Side-chain swaps in a minibinder against a peroxiredoxin

The target was a peroxiredoxin from Brevibacteriaceae.

Target sequence: MTVVRLAAGDAAPPFDLDSGQGPRLTLEELERDHSRLLLVFYPFAFSPVCDSELAELAGMQEELAATGTGVAAISTDPKYALAAFAAERDLRFPLLSDFWPHGATAQAYGTFDDSRGTALRGTFLIRQGRLLAAEVGPAGQARDFRAFLAARSPHH

Starting binder sequence: DEEEEREEEVFILIMKFIAKLRAYYLDEDEDVSSAAEELGEFFKELKEMGVSIEELIRIIREAIEEVKPEPTLTFFAQIVLELVKEEEKKR

In silico complex, binder last:
């Protein structure tokens, strides 16, 4: 098993993933409408911790849009489970399925948990195909998205 | 098209239930009463949609094939299939 650890300045691994709410999406397509992309890996849908984190991101969307920041979230759930999850929680940002090949995108980003077959809590900020920031946290501990973004605020 | 939309809706409901069962397993939450509640709601929703048990078994087998490369989802999909078969025996 190759251990991947990405850092600021590294190329963001490409992907082409099924979405729970629409057609497949590539990294390039996600970046098209935003100056930067907040890419959030999470272990699986319907977990209390994942629910609270994604609800927080949903509540931040106007704040994120004001800085030109788009949001997409990735788990290893099948797209059909993500469709149900998005509808149940009224999540409007893309939920992408890293189900097949299983966890391949999470592995490329260094945020795959081999023992469970799910993603770790990897958080990545991407601009023009390159990482501005990368953090990978444990599966059981909620993230502080505002702290992550504050450390990487746009310069004036 | 109404028929295809209904079958897709049933398929999504089945996938949701399988994913929820796995989530209870993975979160180290072993609360059996929560899983039983989800099961009851699952059958209630299916009954309201008018899905025959024979059709349900067919769609669950499609769900098994959809998740088959991943062992935990496959395990829970097979459990759902067995639970539906037990409901069939009550007829």

Every structure and outcome here was predicted by computation, and none was measured.

The first variant carried K16→N, K20→R and R22→S in the binder's first helix, and came out far behind the starting design in the prediction. The original residues had formed salt bridges, K16 and K20 with target E88 and R22 with target D77. The variant could not be placed reliably, perhaps because it gave up positive charges facing those acids. The starting design remained the template, the best design so far and the base for further swaps.

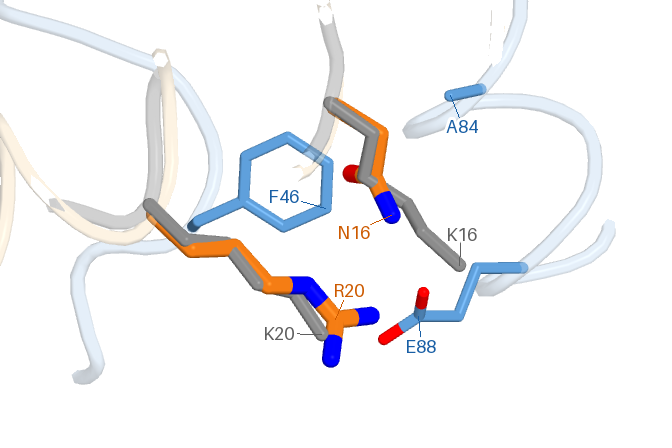
K16→N and K20→R laid onto the earlier pose by target F46, A84 and E88, with old side chains gray, new ones orange and target residues blue. In every panel, a dashed line is a polar contact in that particular model; the description keeps to bonds found in a majority of the models.

Swapping F11→M in helix 1 and L73→F in helix 4 put the binder far ahead in the prediction. M11 still lay against target Y80. F73 kept the leucine's contacts with target P78 and F99 and also reached D77, suggesting that the broader ring filled this site better. Helix 1 gained contacts with target Y80, A81 and A83, while binder E66 eased away from Y80. Neither swap could be credited alone, and both entered the template.

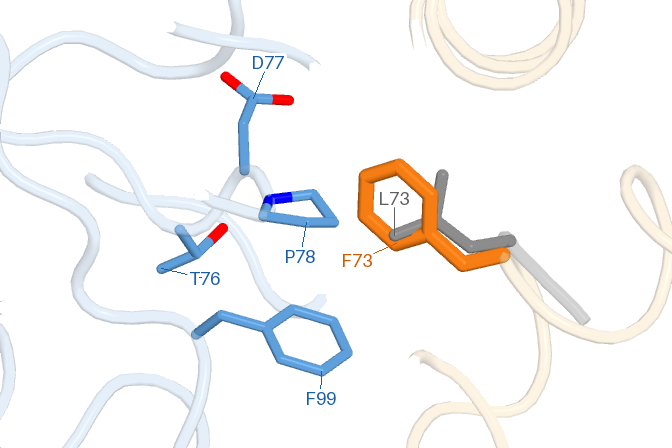
L73→F beside target T76, D77, P78 and F99.

With M15→H in helix 1 and I59→F in helix 3, the prediction came out about level. Histidine touched target P78, Y80 and A81 just as methionine had, and position 59 made no lasting contact either way. The template was unchanged.

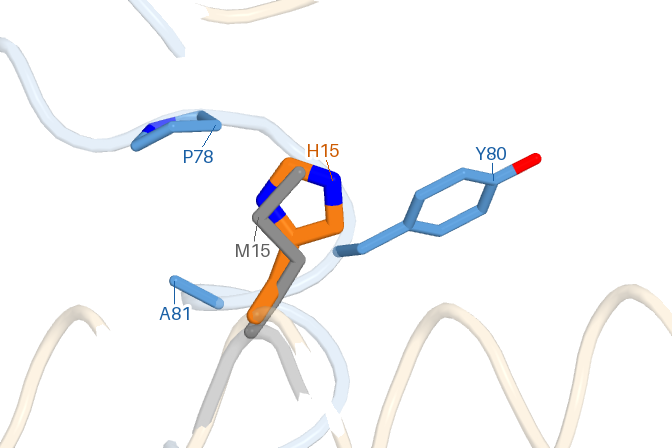
M15→H beside target P78, Y80 and A81.

E70→W, in the loop before helix 4, together with F73→K, fell far behind. Binder E70 had rested on target F99 and H102, but the variant had no dependable pose. Putting a charged lysine where F73 had covered the nonpolar target P78 and F99 may have been costly, as may the tryptophan's bulk.

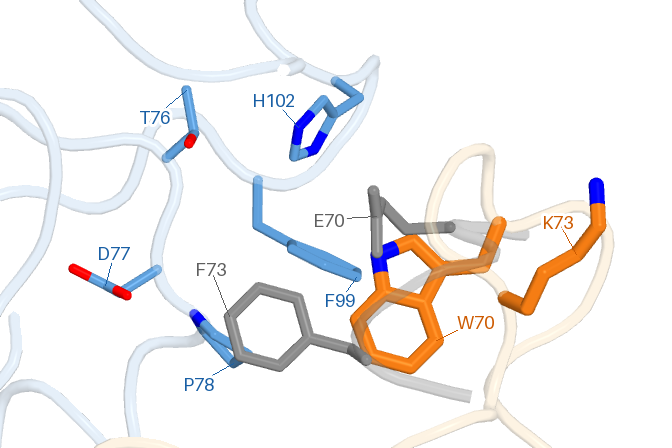
F73→K and E70→W laid onto the earlier pose by target D77, P78, F99 and H102.

The helix 1 pair M15→A and L26→M also came out far behind. M26 kept the leucine's contact with target F44 and its backbone hydrogen bond to target R116. The short A15 no longer reached target P78, and binder F73 lost target D77, so thinner packing at position 15 seemed the likelier cause.

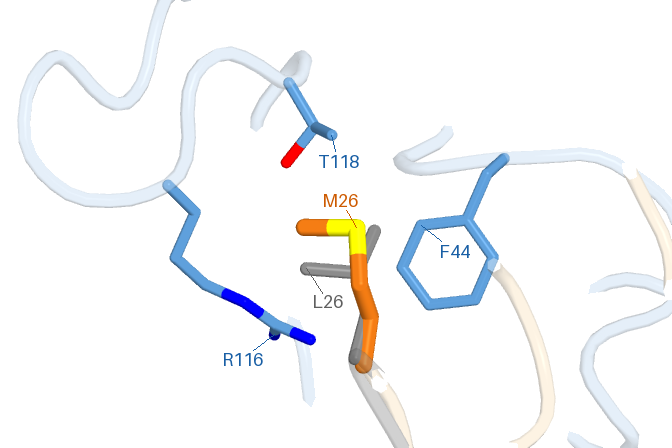
L26→M beside target F44, R116 and T118.

Combining L26→K and D27→S in helix 1 with V67→F in helix 3 left the variant far behind the template. K26 still met target F44 and hydrogen-bonded to the backbone of target R116, position 27 stayed marginal, and F67 touched target F99 as valine had. Lysine may have suited the F44 ring less well than leucine, and binder F73 again lost target D77.

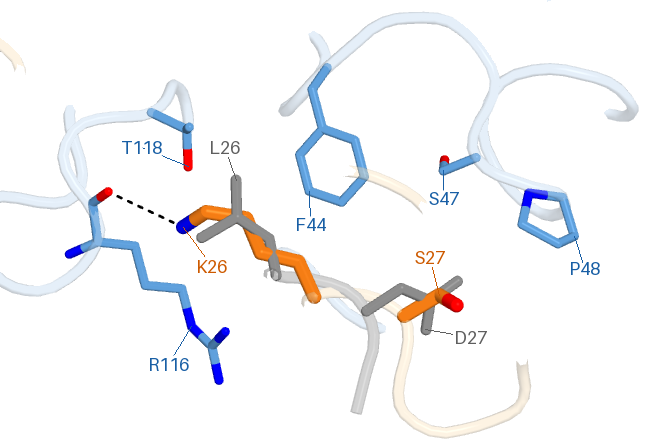
L26→K and D27→S near target F44, S47, P48 and R116.

The prediction placed M11→W with F73→S far behind. W11 stayed on target Y80, though binder E8 and I12 lost that ring. Serine only grazed target F99 and gave up D77 and P78, consistent with a need for a large nonpolar side chain at position 73.

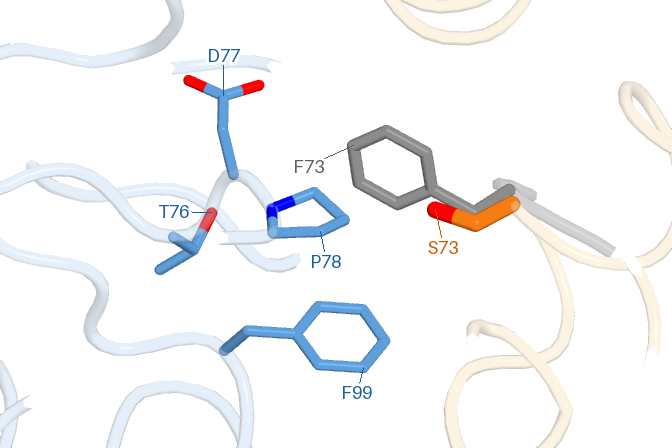
F73→S beside target T76, D77, P78 and F99.

A variant bearing A23→G, L26→K and E70→A came out far behind, with no trustworthy pose. In helix 1, A23 had nestled against target F44 and F46. Glycine removes that methyl group and tends to loosen helices, though its effect could not be separated from those of the other swaps.

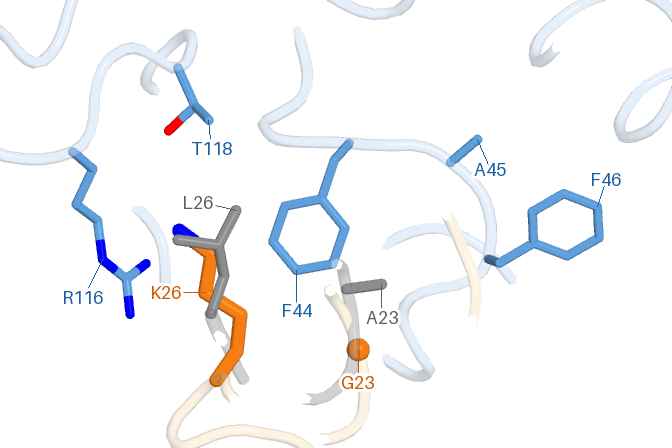
L26→K and A23→G near target F44, F46 and R116.

K16→R in helix 1, with V32→P and E41→R in helix 2, came out ahead in the prediction. R16 kept the lysine's packing on target F46 and A84 but lost its salt bridge to target E88. Position 41, previously without steady contact, now supplied that bridge, so reversing its charge plausibly helped. Position 32 stayed off the interface, and binder K20 now sat near the like charge of target R89. All three swaps were carried into the template.

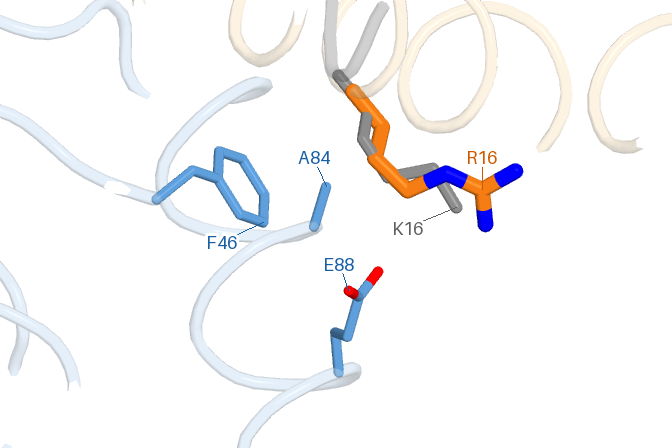
K16→R beside target F46, A84 and E88.

Against this new template, the loop swap E28→G plus E66→N in helix 3 landed far behind. Position 28 had no steady contact before or after, and E66 had only brushed target Y80 and F99. N66 lost even that, and binder F73 slipped off target D77, but these small changes did not readily explain so large a drop.

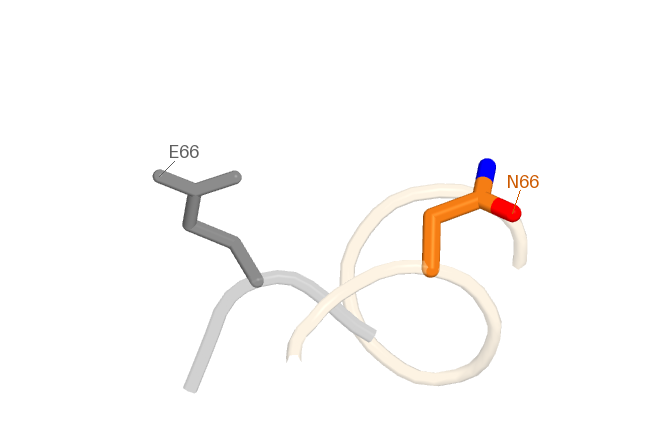
E66→N with the old binder laid onto the new pose and no target residue near enough to draw.

Next, I12→W and D27→M in helix 1 came out far behind. M27 added target S47 and P48 to the aspartate's contact with F44. W12 kept target A83 and A84 but lost Y80, as did binder E8. The bulky indole may have disturbed packing around that tyrosine.

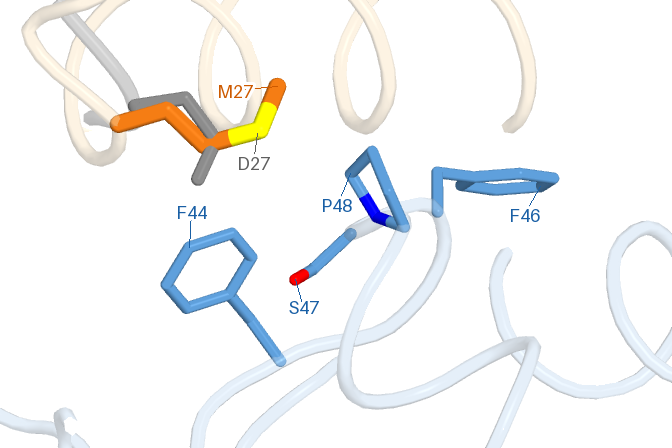
D27→M beside target F44, F46, S47 and P48.

The trio E66→N, E70→S and F75→E finished far behind in the prediction. S70 kept target F99 and H102, but binder F73 lost target D77 and F99, and binder L26 lost its hydrogen bond. Position 75 had no steady target contact in either form, so a charge there may have unsettled helix 4 itself.

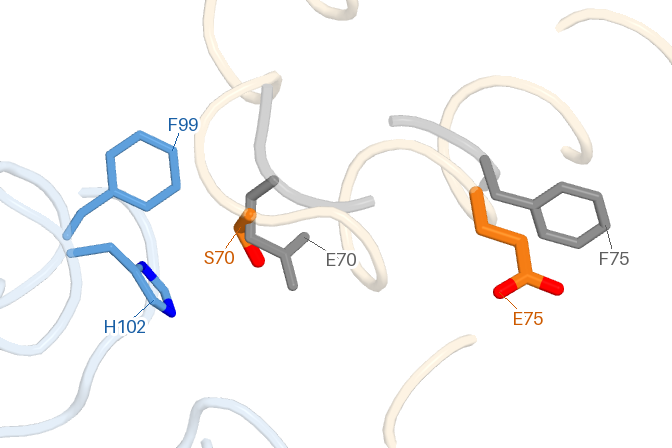
E70→S and F75→E with target F99 and H102.

Pairing M15→H with E66→N put the design far behind. H15 touched target P78 as well as the Y80 and A81 that methionine met in this template, and binder K68 gained target W100. N66 left the interface, and binder F73 lost target D77. Since M15→H had been tolerated earlier, suspicion fell on E66→N.

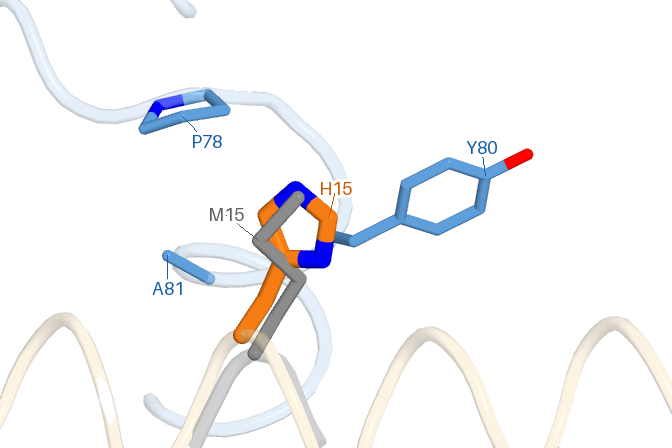
M15→H with target P78, Y80 and A81.

M15→H and E66→N, joined by G40→D in helix 2, likewise came out far behind. H15 packed as in the previous variant, and position 40 stayed clear of the target. Binder F73 lost target D77 and P78, and binder L26 its bond to target R116, hinting at a wider shift.

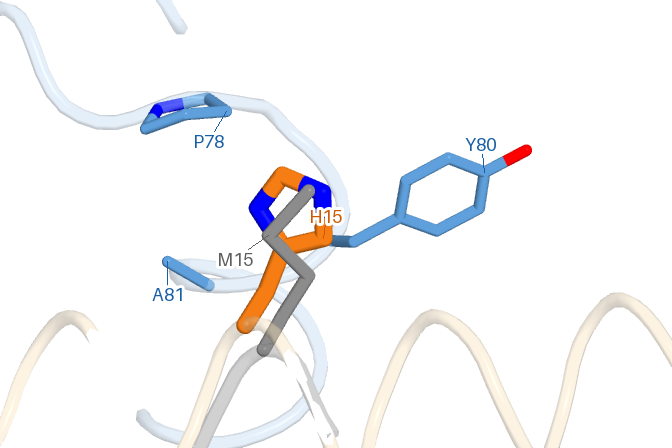
M15→H next to target P78, Y80 and A81.

E66→N, the loop swap P69→A and E82→K in helix 4 together fell far behind. Proline had leaned on target W100, which alanine did not reach, although binder K68 picked it up. Neither N66 nor position 82 held a contact, and binder F73 once more lost target D77.

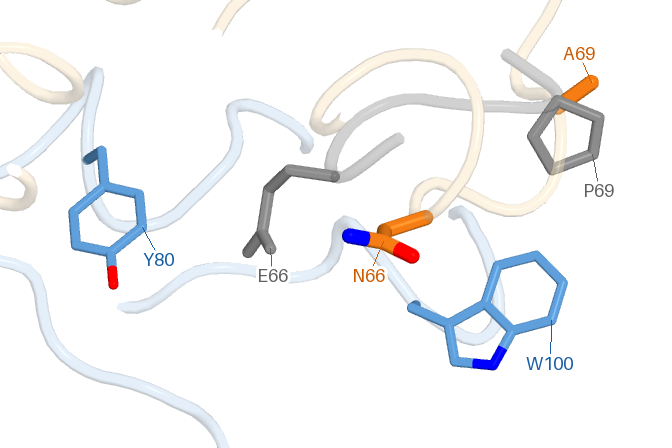
P69→A and E66→N with target Y80 and W100.

The prediction put R22→Q, E66→N and E70→S far behind as a set. Neutral glutamine could not replace the arginine's salt bridge and merely skimmed target D77 and F44. S70 kept its contacts, but binder F73 also left D77, so poor coverage of that aspartate probably contributed.

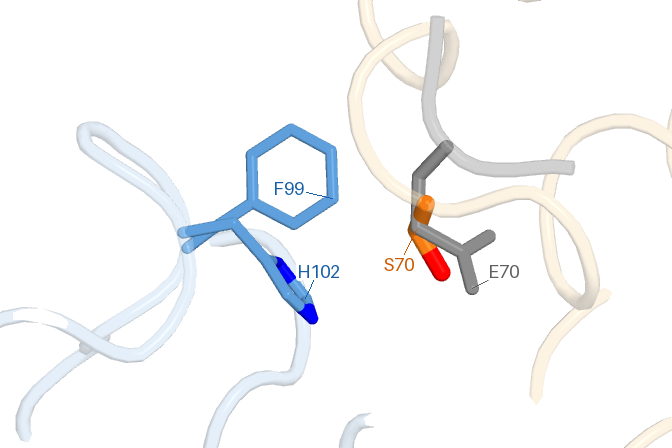
E70→S beside target F99 and H102.

With K20→R and L26→I, the binder came out far behind. R20 reproduced the lysine's contacts with target F46 and E88 and remained near target R89. I26 still touched target F44 but lost the backbone hydrogen bond to target R116, possibly because isoleucine branches close to the main chain.

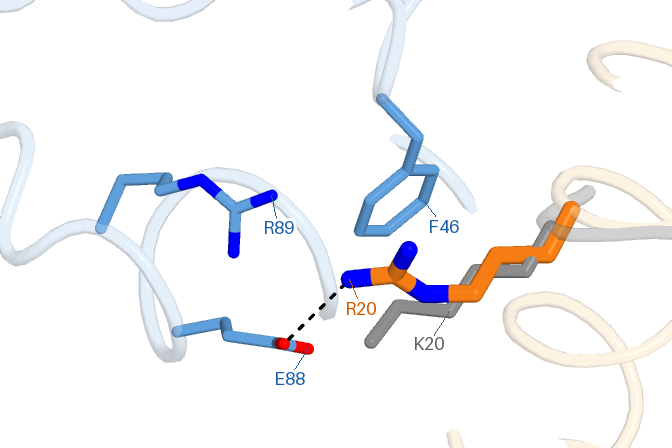
K20→R beside target F46, E88 and R89.

E8→W in helix 1 with R41→H came out behind in the prediction. Tryptophan lay on target Y80 as glutamate had. The shorter, mostly neutral histidine lost the salt bridge to target E88, a plausible cause, though binder D27 also lost target F44.

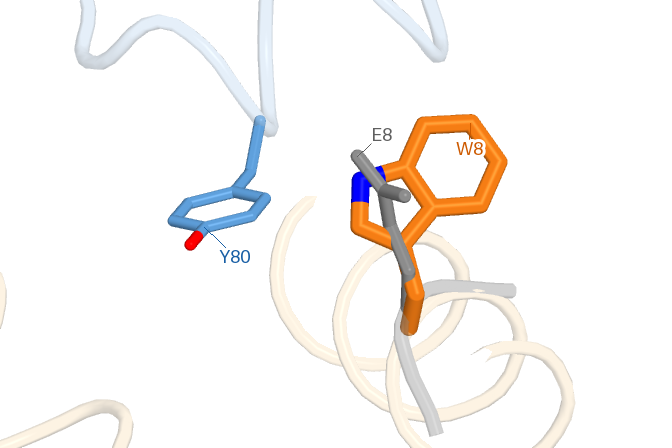
E8→W beside target Y80.

The best design overall carried F11→M, K16→R, V32→P, E41→R and L73→F. It came out far ahead of the start in the prediction, with a confidently modelled interface.

Final binder sequence: DEEEEREEEVMILIMRFIAKLRAYYLDEDEDPSSAAEELGRFFKELKEMGVSIEELIRIIREAIEEVKPEPTFTFFAQIVLELVKEEEKKR

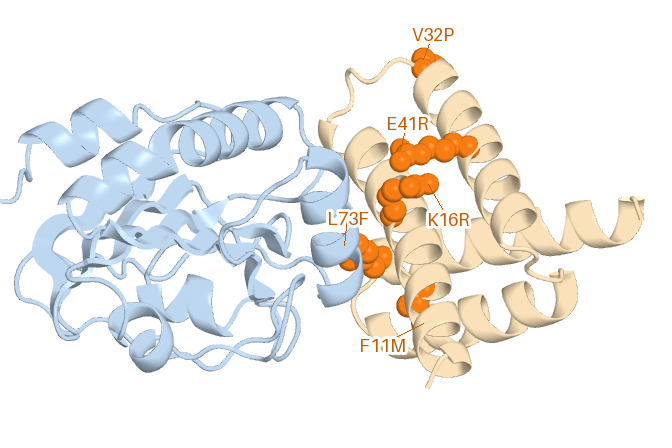
The final complex, with the target pale blue, the binder pale orange and side chains that differ from the start as orange spheres.

Against this target, the predictions favor a first helix that covers exposed rings with nonpolar side chains of modest size: M11, I12 and M15 around target Y80, and A19, A23 and L26 over target F46 and F44, with L26 also making a backbone hydrogen bond to target R116. They favor an aromatic residue at binder position 73, spanning target D77, P78 and F99, while binder V67, P69 and E70 cover target F99, W100 and H102. Positive side chains suit the target's acids, with binder R22 facing D77 and binder K20 and R41 facing E88.

The predictions disfavored variants with a small or charged residue at binder position 73, alanine at 15, tryptophan at 12, or replacements for R22, L26 or R41. Every variant containing E66→N fell far behind, although E66 hardly touched the target in that template. Because swaps always came in groups, each of these preferences is an inference.